Mutating a minibinder against a Hymenobacter STAS/SEC14 domain-containing protein

The starting design is a helical minibinder of 64 residues, modelled against a STAS/SEC14 domain-containing protein from Hymenobacter. All structures and binding changes here come from computed predictions of the interface, not from measurement.

Target sequence: MTTVPTPAPFRPEADFLELRYRPDVQLLVARWRRPVSAAELRQGYRATLQLARQVNCPFWQVDLRSRNAPNAADRQWLTNEFLVRAAQRLAGPVCLGYLLSPRLLSEMGGPTASTNQVAFFAEEGPLTAWLTQCQHCHEVRG

Starting design: MLTEEDKRKIERAFRRLVRRNPGEVRRGALGRLRNELYEEAEERGIDWIDVEDYWEELERKYLA

Folding the sequences together gives this model.
């Protein structure tokens, strides 16, 4: 009987957010299921960082296709506070790939870059390829 | 790192949140309550990440 648990395939943070770590591809996956309030947005990002710290994973795939656009205050909190803290707490650059609906991608095309690597995609394949490139760069640096 | 005074404040807030939200506690759906505790901590100048470890102690103590 092993004491090392198999990672749970998925633990819902709330009805609006599903989080899991994919050890087969070494990606943290966050799927946002509906529009959210500012409080729910902060809850979800804090929970994402909590999992990322537990598994030491700076490679995040974040599916926002079912989300509302964040307002200006929420974007500022994400960029100026949350992502700065995330980079500090993970001891390395964070690669954050957003999967967006075509409408959100149009609205956010050219958002202010954070101090972490952030990229926006309409399709999962290019997003995954980009995150794989980020993983490769981290391995070569070592 | 939480001081003993900070721990007392966080524990009181934890107990209040649990008492006032029995449905979420009964369902084991504590994410919203935990985030409310983090917001209260941040308002008092307490880093929410320091509260995360203490939350787990409180959960074991009161909700095991």
């Amino acid at each position: 009987m092993t004491t090392v648990p198999t990672p749970a395939p998925f633990r819902p943070e709330a009805d609006f957010l599903e989080l899991r770590y994919r050890p087969d591809v070494q990606l943290l996956v966050a799927r946002w299921r509906r529009p959210v309030s500012a409080a729910e947005l902060r809850q979800g990002y804090r929970a994402t960082l909590q999992l990322a710290r537990q598994v030491n994973c700076p490679f995040w795939q974040v599916d926002l296709r079912s989300r509302n656009a964040p307002n200006a205050a929420d974007r500022q909190w994400l960029t100026n506070e949350f992502l700065v803290r995330a980079a500090q707490r993970l001891a390395g650059p964070v690669c954050l790939g957003y999967l967006l609906s075509p409408r959100l991608l149009s609205e956010m095309g050219g958002p202010t870059a954070s101090t972490n690597q952030v990229a926006f995609f309409a399709e999962e394949g290019p997003l995954t390829a980009w995150l794989t490139q980020c993983q490769h760069c981290h391995e070569v640096r070592g | 790192m939480l001081t003993e005074e900070d721990k007392r404040k966080i524990e009181r807030a934890f107990r209040r949140l649990v008492r006032r939200n029995p449905g979420e506690v009964r369902r084991g759906a504590l994410g919203r309550l935990r985030n409310e505790l983090y917001e209260e901590a941040e308002e008092r100048g307490i880093d929410w990440i320091d509260v995360e470890d203490y939350w787990e102690e409180l959960e074991r103590k009161y909700l095991a």

The binder rests its third and fourth helices on a mostly helical, arginine-rich face of the target. From helix 3, Arg34 pairs with target Glu13, Asn35 and Tyr38 meet target Arg46, Glu39 pairs with target Arg42 and Arg46, and Glu42 reaches target Arg85. Asp47, in the binder's connecting loop, pairs with target Arg89. From helix 4, Trp48 lies against target Arg46 and Leu49, Ile49 against target Arg89, and Glu52 against target Gln50 and Arg53. Each variant mutates the parent, meaning the best binder design so far.

Variant 1. If p.Glu39Leu is made, the binder is predicted to bind the target worse. Binder Glu39 forms salt bridges with target Arg42 and Arg46, and with leucine no reliable pose emerges. A hydrocarbon side chain cannot balance those positive charges, which probably explains the loss.

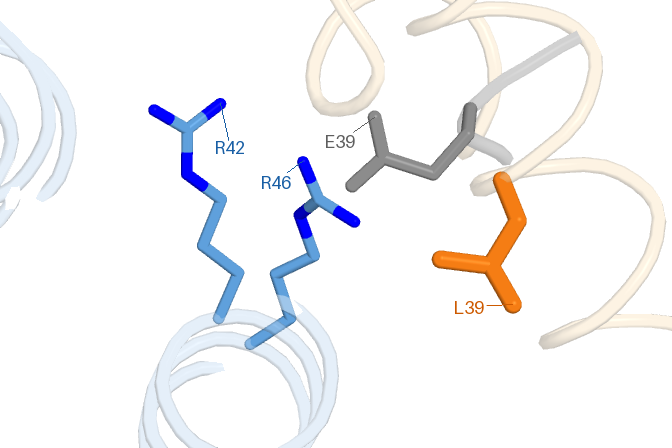
The p.Glu39Leu site, with the old side chain in gray, the new one in orange, and target Arg42 and Arg46 in blue. Each close-up shows one of several predicted models, with close polar atoms joined by dashes; a bond that most other predictions lack is treated as absent in the text.

Variant 2. The prediction for p.Tyr38Glu on this target: probable impairment. The ring of binder Tyr38 lies against target Arg46, whereas the glutamate variant cannot be placed with confidence. Although an acid might seem a natural partner for arginine, this position may need nonpolar contact with the arginine's long side chain.

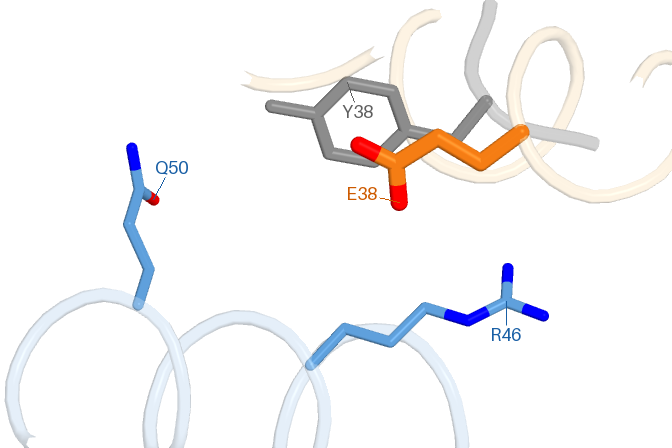
The p.Tyr38Glu site, with target Arg46 and Gln50.

Variant 3. With p.Asn35Ser installed, the design is expected to be an inferior binder. Binder Asn35 rests against target Gln43 and hydrogen-bonds to target Arg46 and the backbone of target Ala39. The serine variant has no dependable pose, perhaps because a short hydroxyl side chain cannot span the partners that the amide reaches.

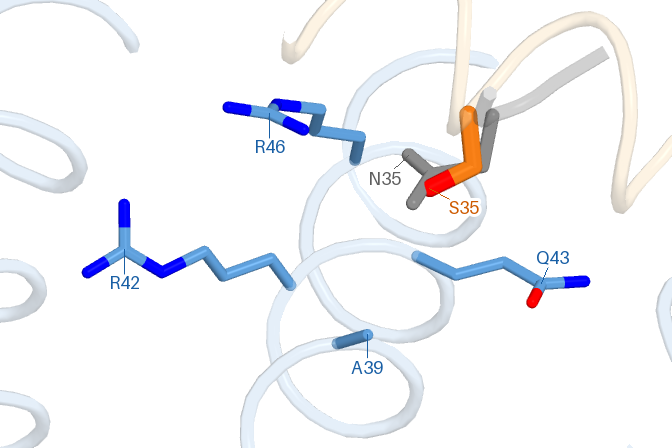
The p.Asn35Ser site, with target Ala39, Arg42, Gln43 and Arg46.

Variant 4. The p.Glu42Asp variant looks, as modelled, like a worse binder than the parent. Binder Glu42 makes a salt bridge with target Arg85, and aspartate leaves the binder's placement uncertain. The charge is the same but the side chain is one carbon shorter, so reach may matter here.

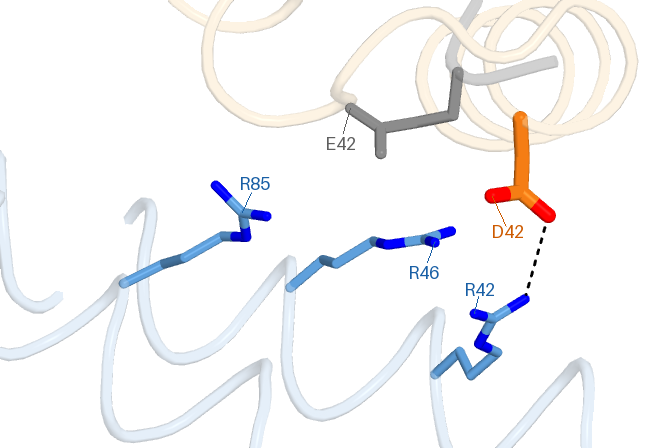
The p.Glu42Asp site, with target Arg42, Arg46 and Arg85.

Variant 5. With p.Glu52Gln, the binder ranks far above the parent in predicted binding. Binder Gln52 still lies against target Gln50, though without the earlier hydrogen bond, and the salt bridge to target Arg53 becomes a hydrogen bond. Elsewhere, binder Ile49 gains contact with target Arg85, and binder Glu56 hydrogen-bonds to target Gln54. The links from binder Asn35 to target Ala39 and from binder Glu42 to target Arg85 disappear. Removing a charge from the very acidic helix 4 may let it settle better, even at the cost of salt bridges. This variant becomes the parent.

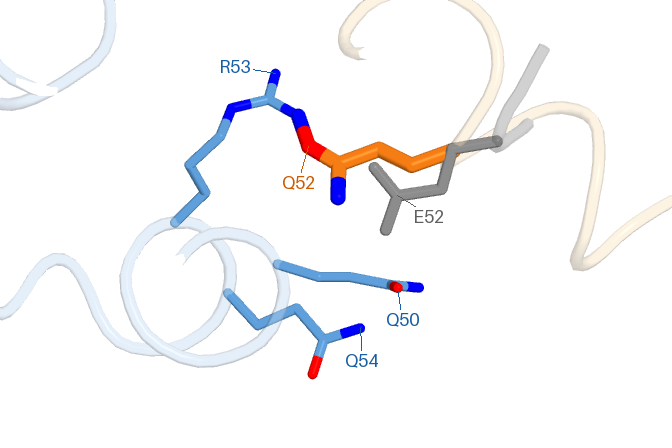
The p.Glu52Gln site, with target Gln50, Arg53 and Gln54.

Variant 6. If p.Gly31His is made, binding is expected to weaken. Binder Gly31 only grazes target Glu13 and Gln43, and histidine similarly brushes target Arg11 and Glu13. Binder Trp55 gains contact with target Gln50, but binder Arg34 now sits near the like charge of target Arg11. Binder Glu39 and Asp47 lose their salt bridges to target Arg46 and Arg89, respectively, and binder Trp48 leaves target Leu49. The added bulk appears to shift the whole binder.

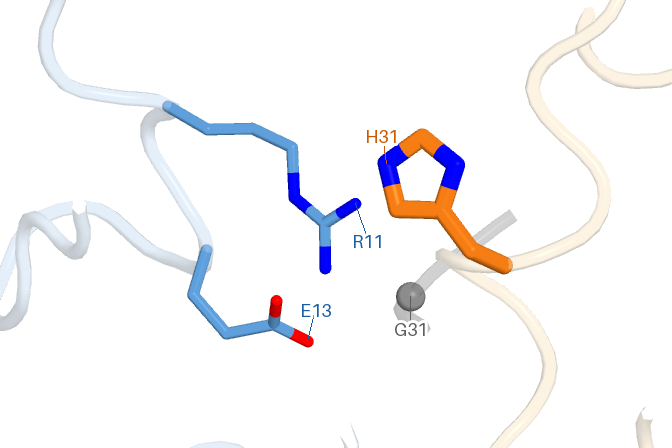
The p.Gly31His site, with target Arg11 and Glu13 and the old binder laid onto the new pose.

Variant 7. The prediction for p.Tyr38Leu on this target: probable large improvement. Binder Leu38 lies against target Arg46, as the tyrosine does. Binder Glu56 gains a hydrogen bond to target Gln50, while binder Trp48 loses contact with target Leu49 and binder Gln52 loses its hydrogen bond to target Arg53. Read alongside p.Tyr38Glu, this suggests that a compact nonpolar side chain fits best, although the contacts do not explain the size of the gain. The parent now carries Leu38 and Gln52.

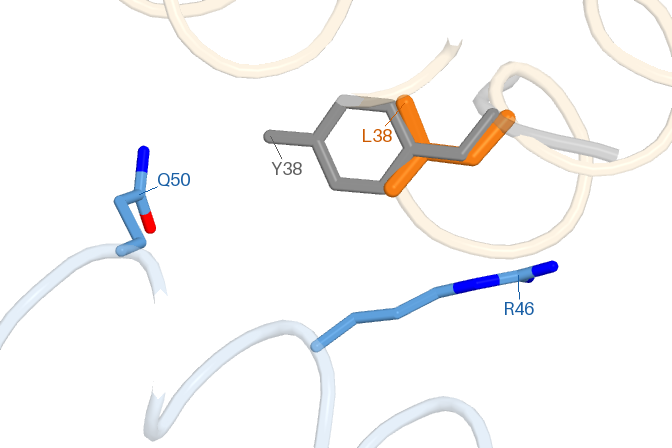
The p.Tyr38Leu site, with target Arg46 and Gln50.

Variant 8. With p.Ile49Phe installed, the design is predicted to be a far inferior binder. Binder Ile49 nestles among target Leu49, Arg53, Arg85 and Arg89, and phenylalanine keeps all but Arg85. The salt bridge from binder Asp50 to target Arg89 is lost, as is the hydrogen bond from binder Glu56 to target Gln54. The rigid ring may be too large for helix 4 to sit closely.

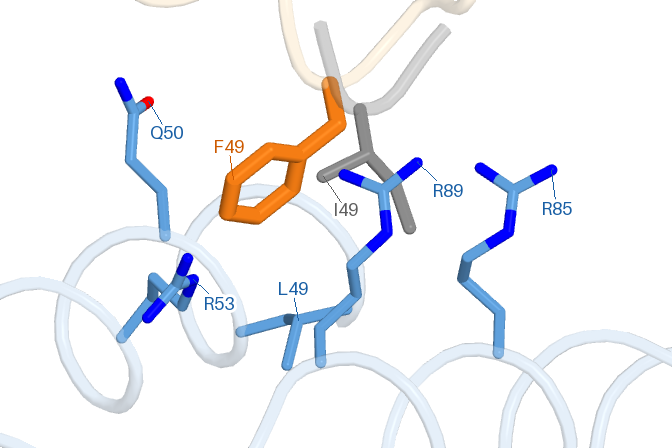
The p.Ile49Phe site, with target Leu49, Gln50, Arg53, Arg85 and Arg89.

Variant 9. The p.Asp50Trp variant looks, as computed, like a much worse binder than the parent. Binder Asp50 forms a salt bridge with target Arg89, whereas tryptophan simply lies against that arginine. A larger contact surface seems a poor substitute for the charge pair.

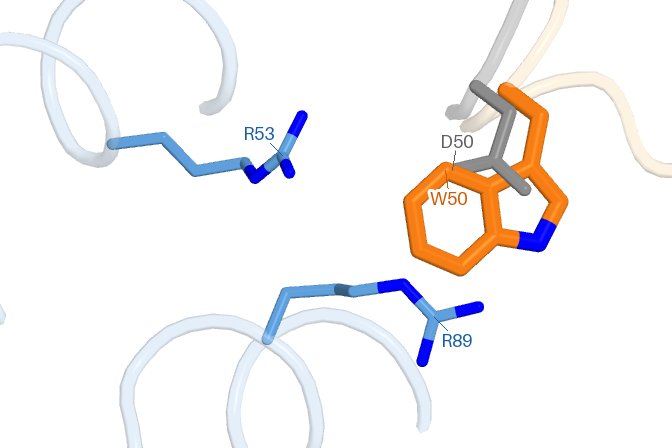
The p.Asp50Trp site, with target Arg53 and Arg89.

Variant 10. With p.Gln52Ala, the binder ranks about level with the parent in predicted binding. The hydrogen bond from binder Gln52 to the backbone of target Arg46 goes, but alanine stays against target Gln50 and hydrogen-bonds to it through its own backbone. Binder Arg34 also gains a hydrogen bond to target Gln50, and binder Trp48 regains target Leu49. The amide thus seems dispensable, suggesting that the earlier gain here comes from removing the acid. The parent keeps Gln52.

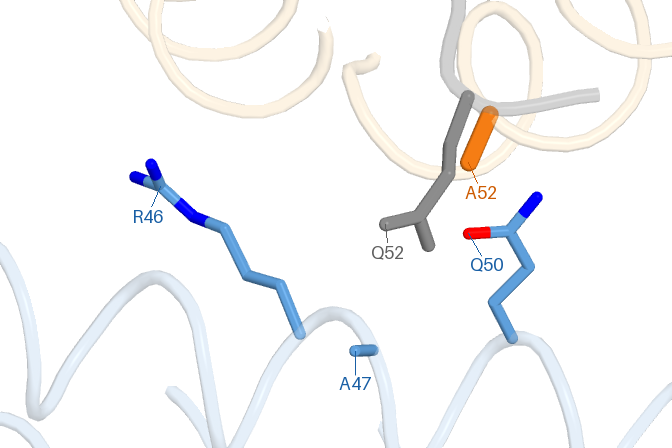
The p.Gln52Ala site, with target Arg46, Ala47 and Gln50.

Variant 11. If p.Glu39Arg is made, the binder is predicted to bind far worse. Binder Glu39 pairs with target Arg46, which the new arginine hardly reaches. Charge reversal probably turns attraction into repulsion and, like p.Glu39Leu, points to a need for an acid here.

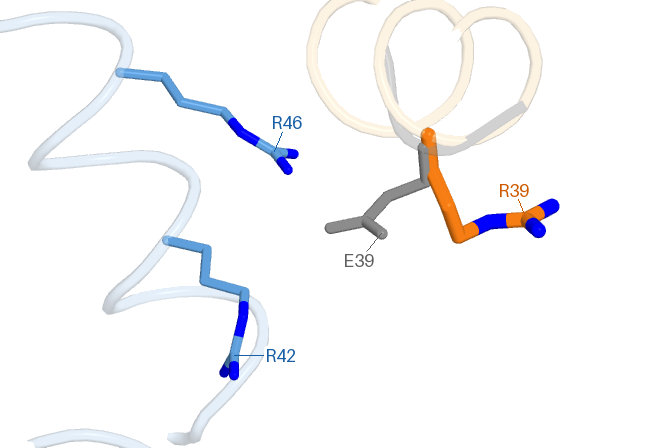
The p.Glu39Arg site, with target Arg42 and Arg46.

Variant 12. The prediction for p.Leu17Ile/p.Gln52Ala/p.Glu56His on this target: probable improvement. Binder residue 17, in helix 1, has no consistent target contact in either form. Binder Ala52 again lies against target Gln50 and bonds to it through its own backbone, and binder Trp48 regains target Leu49. Where binder Glu56 hydrogen-bonds to target Gln50 and Gln54, histidine bonds only to Gln54 but also rests against it. Ala52 alone is about neutral, which makes His56 a plausible contributor, but its effect cannot be separated from that of Ile17 or the combination. All three mutations pass into the parent.

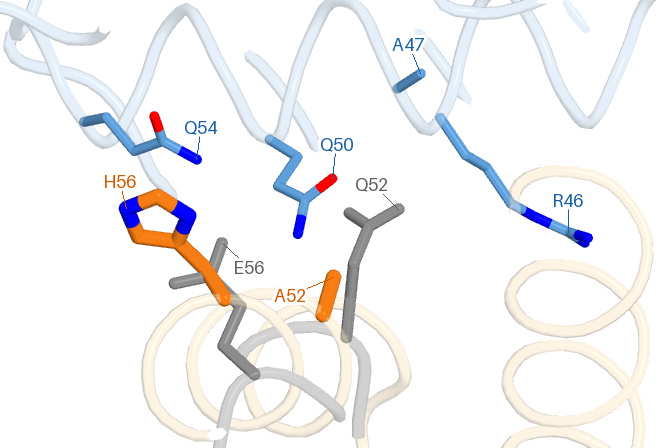
The p.Gln52Ala/p.Glu56His sites, with target Arg46, Ala47, Gln50 and Gln54.

Variant 13. With p.Arg32Tyr installed, the design is expected to be a far inferior binder. Both arginine and tyrosine at this helix 3 position only skim target Gln43, so the contacts leave the drop unexplained.

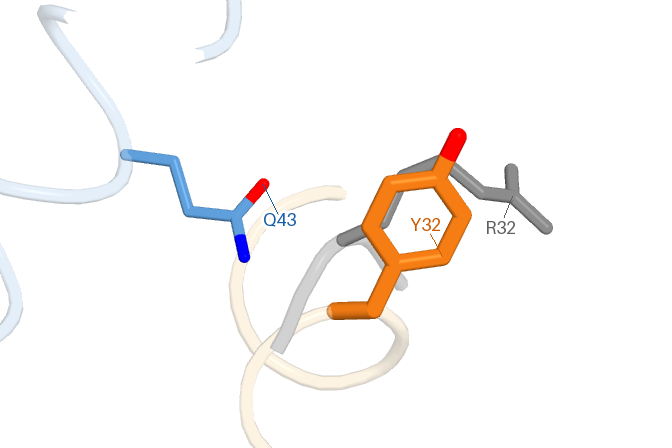
The p.Arg32Tyr site, with target Gln43.

Variant 14. The p.Gly31Glu/p.Glu39Tyr/p.His56Ser variant looks, as modelled, like a much worse binder than the parent. It finds no trustworthy pose. The mutations add bulk and negative charge near target Glu13, remove the acid that pairs with target Arg46, and take away the ring that lies against target Gln54. Any of these could contribute.

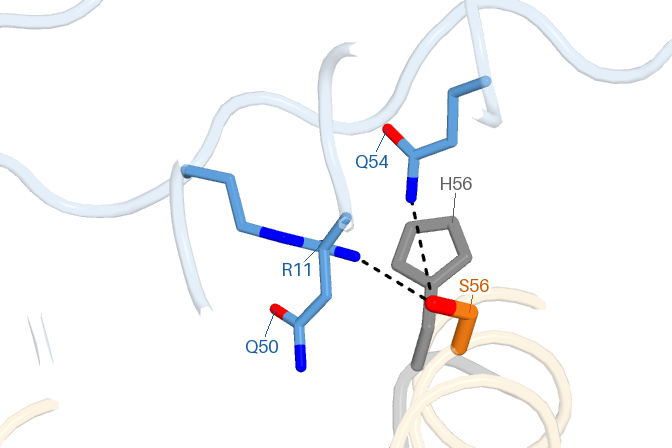
The p.His56Ser site, with target Arg11, Gln50 and Gln54.

Variant 15. With p.Gly31Asn, the binder ranks far below the parent in predicted binding. Binder Gly31 makes only glancing contact with target Glu13 and Gln43, yet with asparagine the complex cannot be modelled reliably. As with histidine, there may be too little room for the side chain.

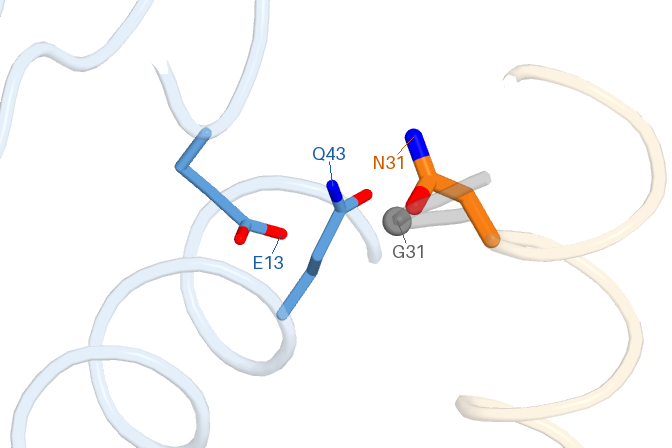
The p.Gly31Asn site, with target Glu13 and Gln43 and the variant laid onto the earlier design's pose.

Variant 16. If p.Gly31His/p.Ile49Leu/p.Asp50Trp is made, binding is expected to be far weaker. In the parent, Gly31 skims target Glu13 and Gln43, Ile49 sits among target Leu49 and the nearby arginines, and Asp50 pairs with target Arg89. The variant has no convincing placement. His31 and Trp50 are each unfavorable alone in earlier parents, so this says little about leucine at binder position 49.

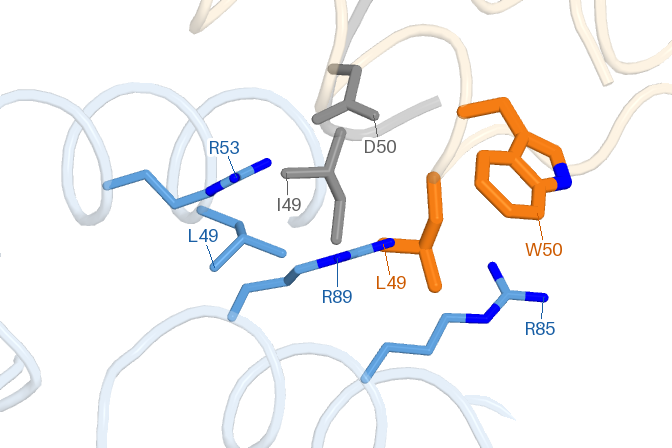
The p.Ile49Leu/p.Asp50Trp sites, with target Leu49, Arg53, Arg85 and Arg89.

The best design is variant 12, which differs from the start by p.Leu17Ile/p.Tyr38Leu/p.Glu52Ala/p.Glu56His. Its interface is modelled with confidence, and it is predicted to bind far better than the starting design.

Final design: MLTEEDKRKIERAFRRIVRRNPGEVRRGALGRLRNELLEEAEERGIDWIDVADYWHELERKYLA

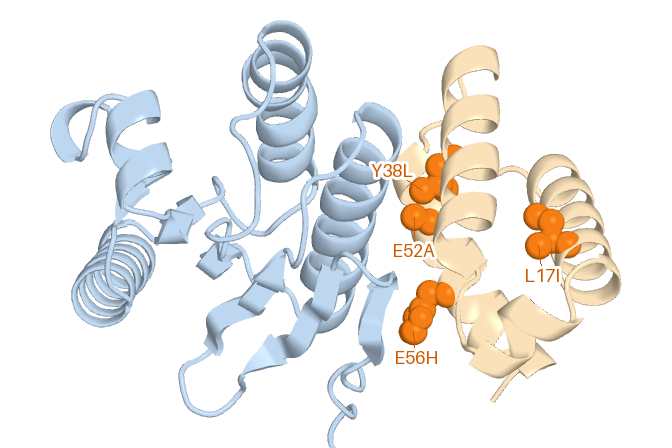
The whole final complex, with the target in pale blue, the binder in pale orange, and side chains that differ from the start as orange spheres.

The predictions favor a binder that meets this target's arginines with both nonpolar packing and well-placed acids. The packing comes from a compact Leu38 against target Arg46, Trp48 against target Arg46, Leu49 and Phe82, and a branched Ile49 among target Leu49, Arg53, Arg85 and Arg89. Around these, binder Glu39 and Glu42 pair with target Arg46, although Glu42 also lies near the like charge of target Glu81. Binder Asp47 pairs with target Arg85 and Arg89, binder Asp50 with target Arg89, and binder Asp53 with target Arg53. Binder Arg34 supplies a positive charge for target Glu13, and binder Asn35 an amide for target Gln43 and Arg46. Opposite target Gln50, a neutral glutamine or alanine is favored at binder position 52, while His56 opposite target Gln54 has support only in combination.

The predictions disfavor enlarging binder Gly31, putting tyrosine in place of Arg32, shortening Asn35 or Glu42, and giving up the acids at 39 and 50. They also count against aromatic rings at binder positions 38 and 49, and against glutamate at 38 or 52, even with a target arginine close by.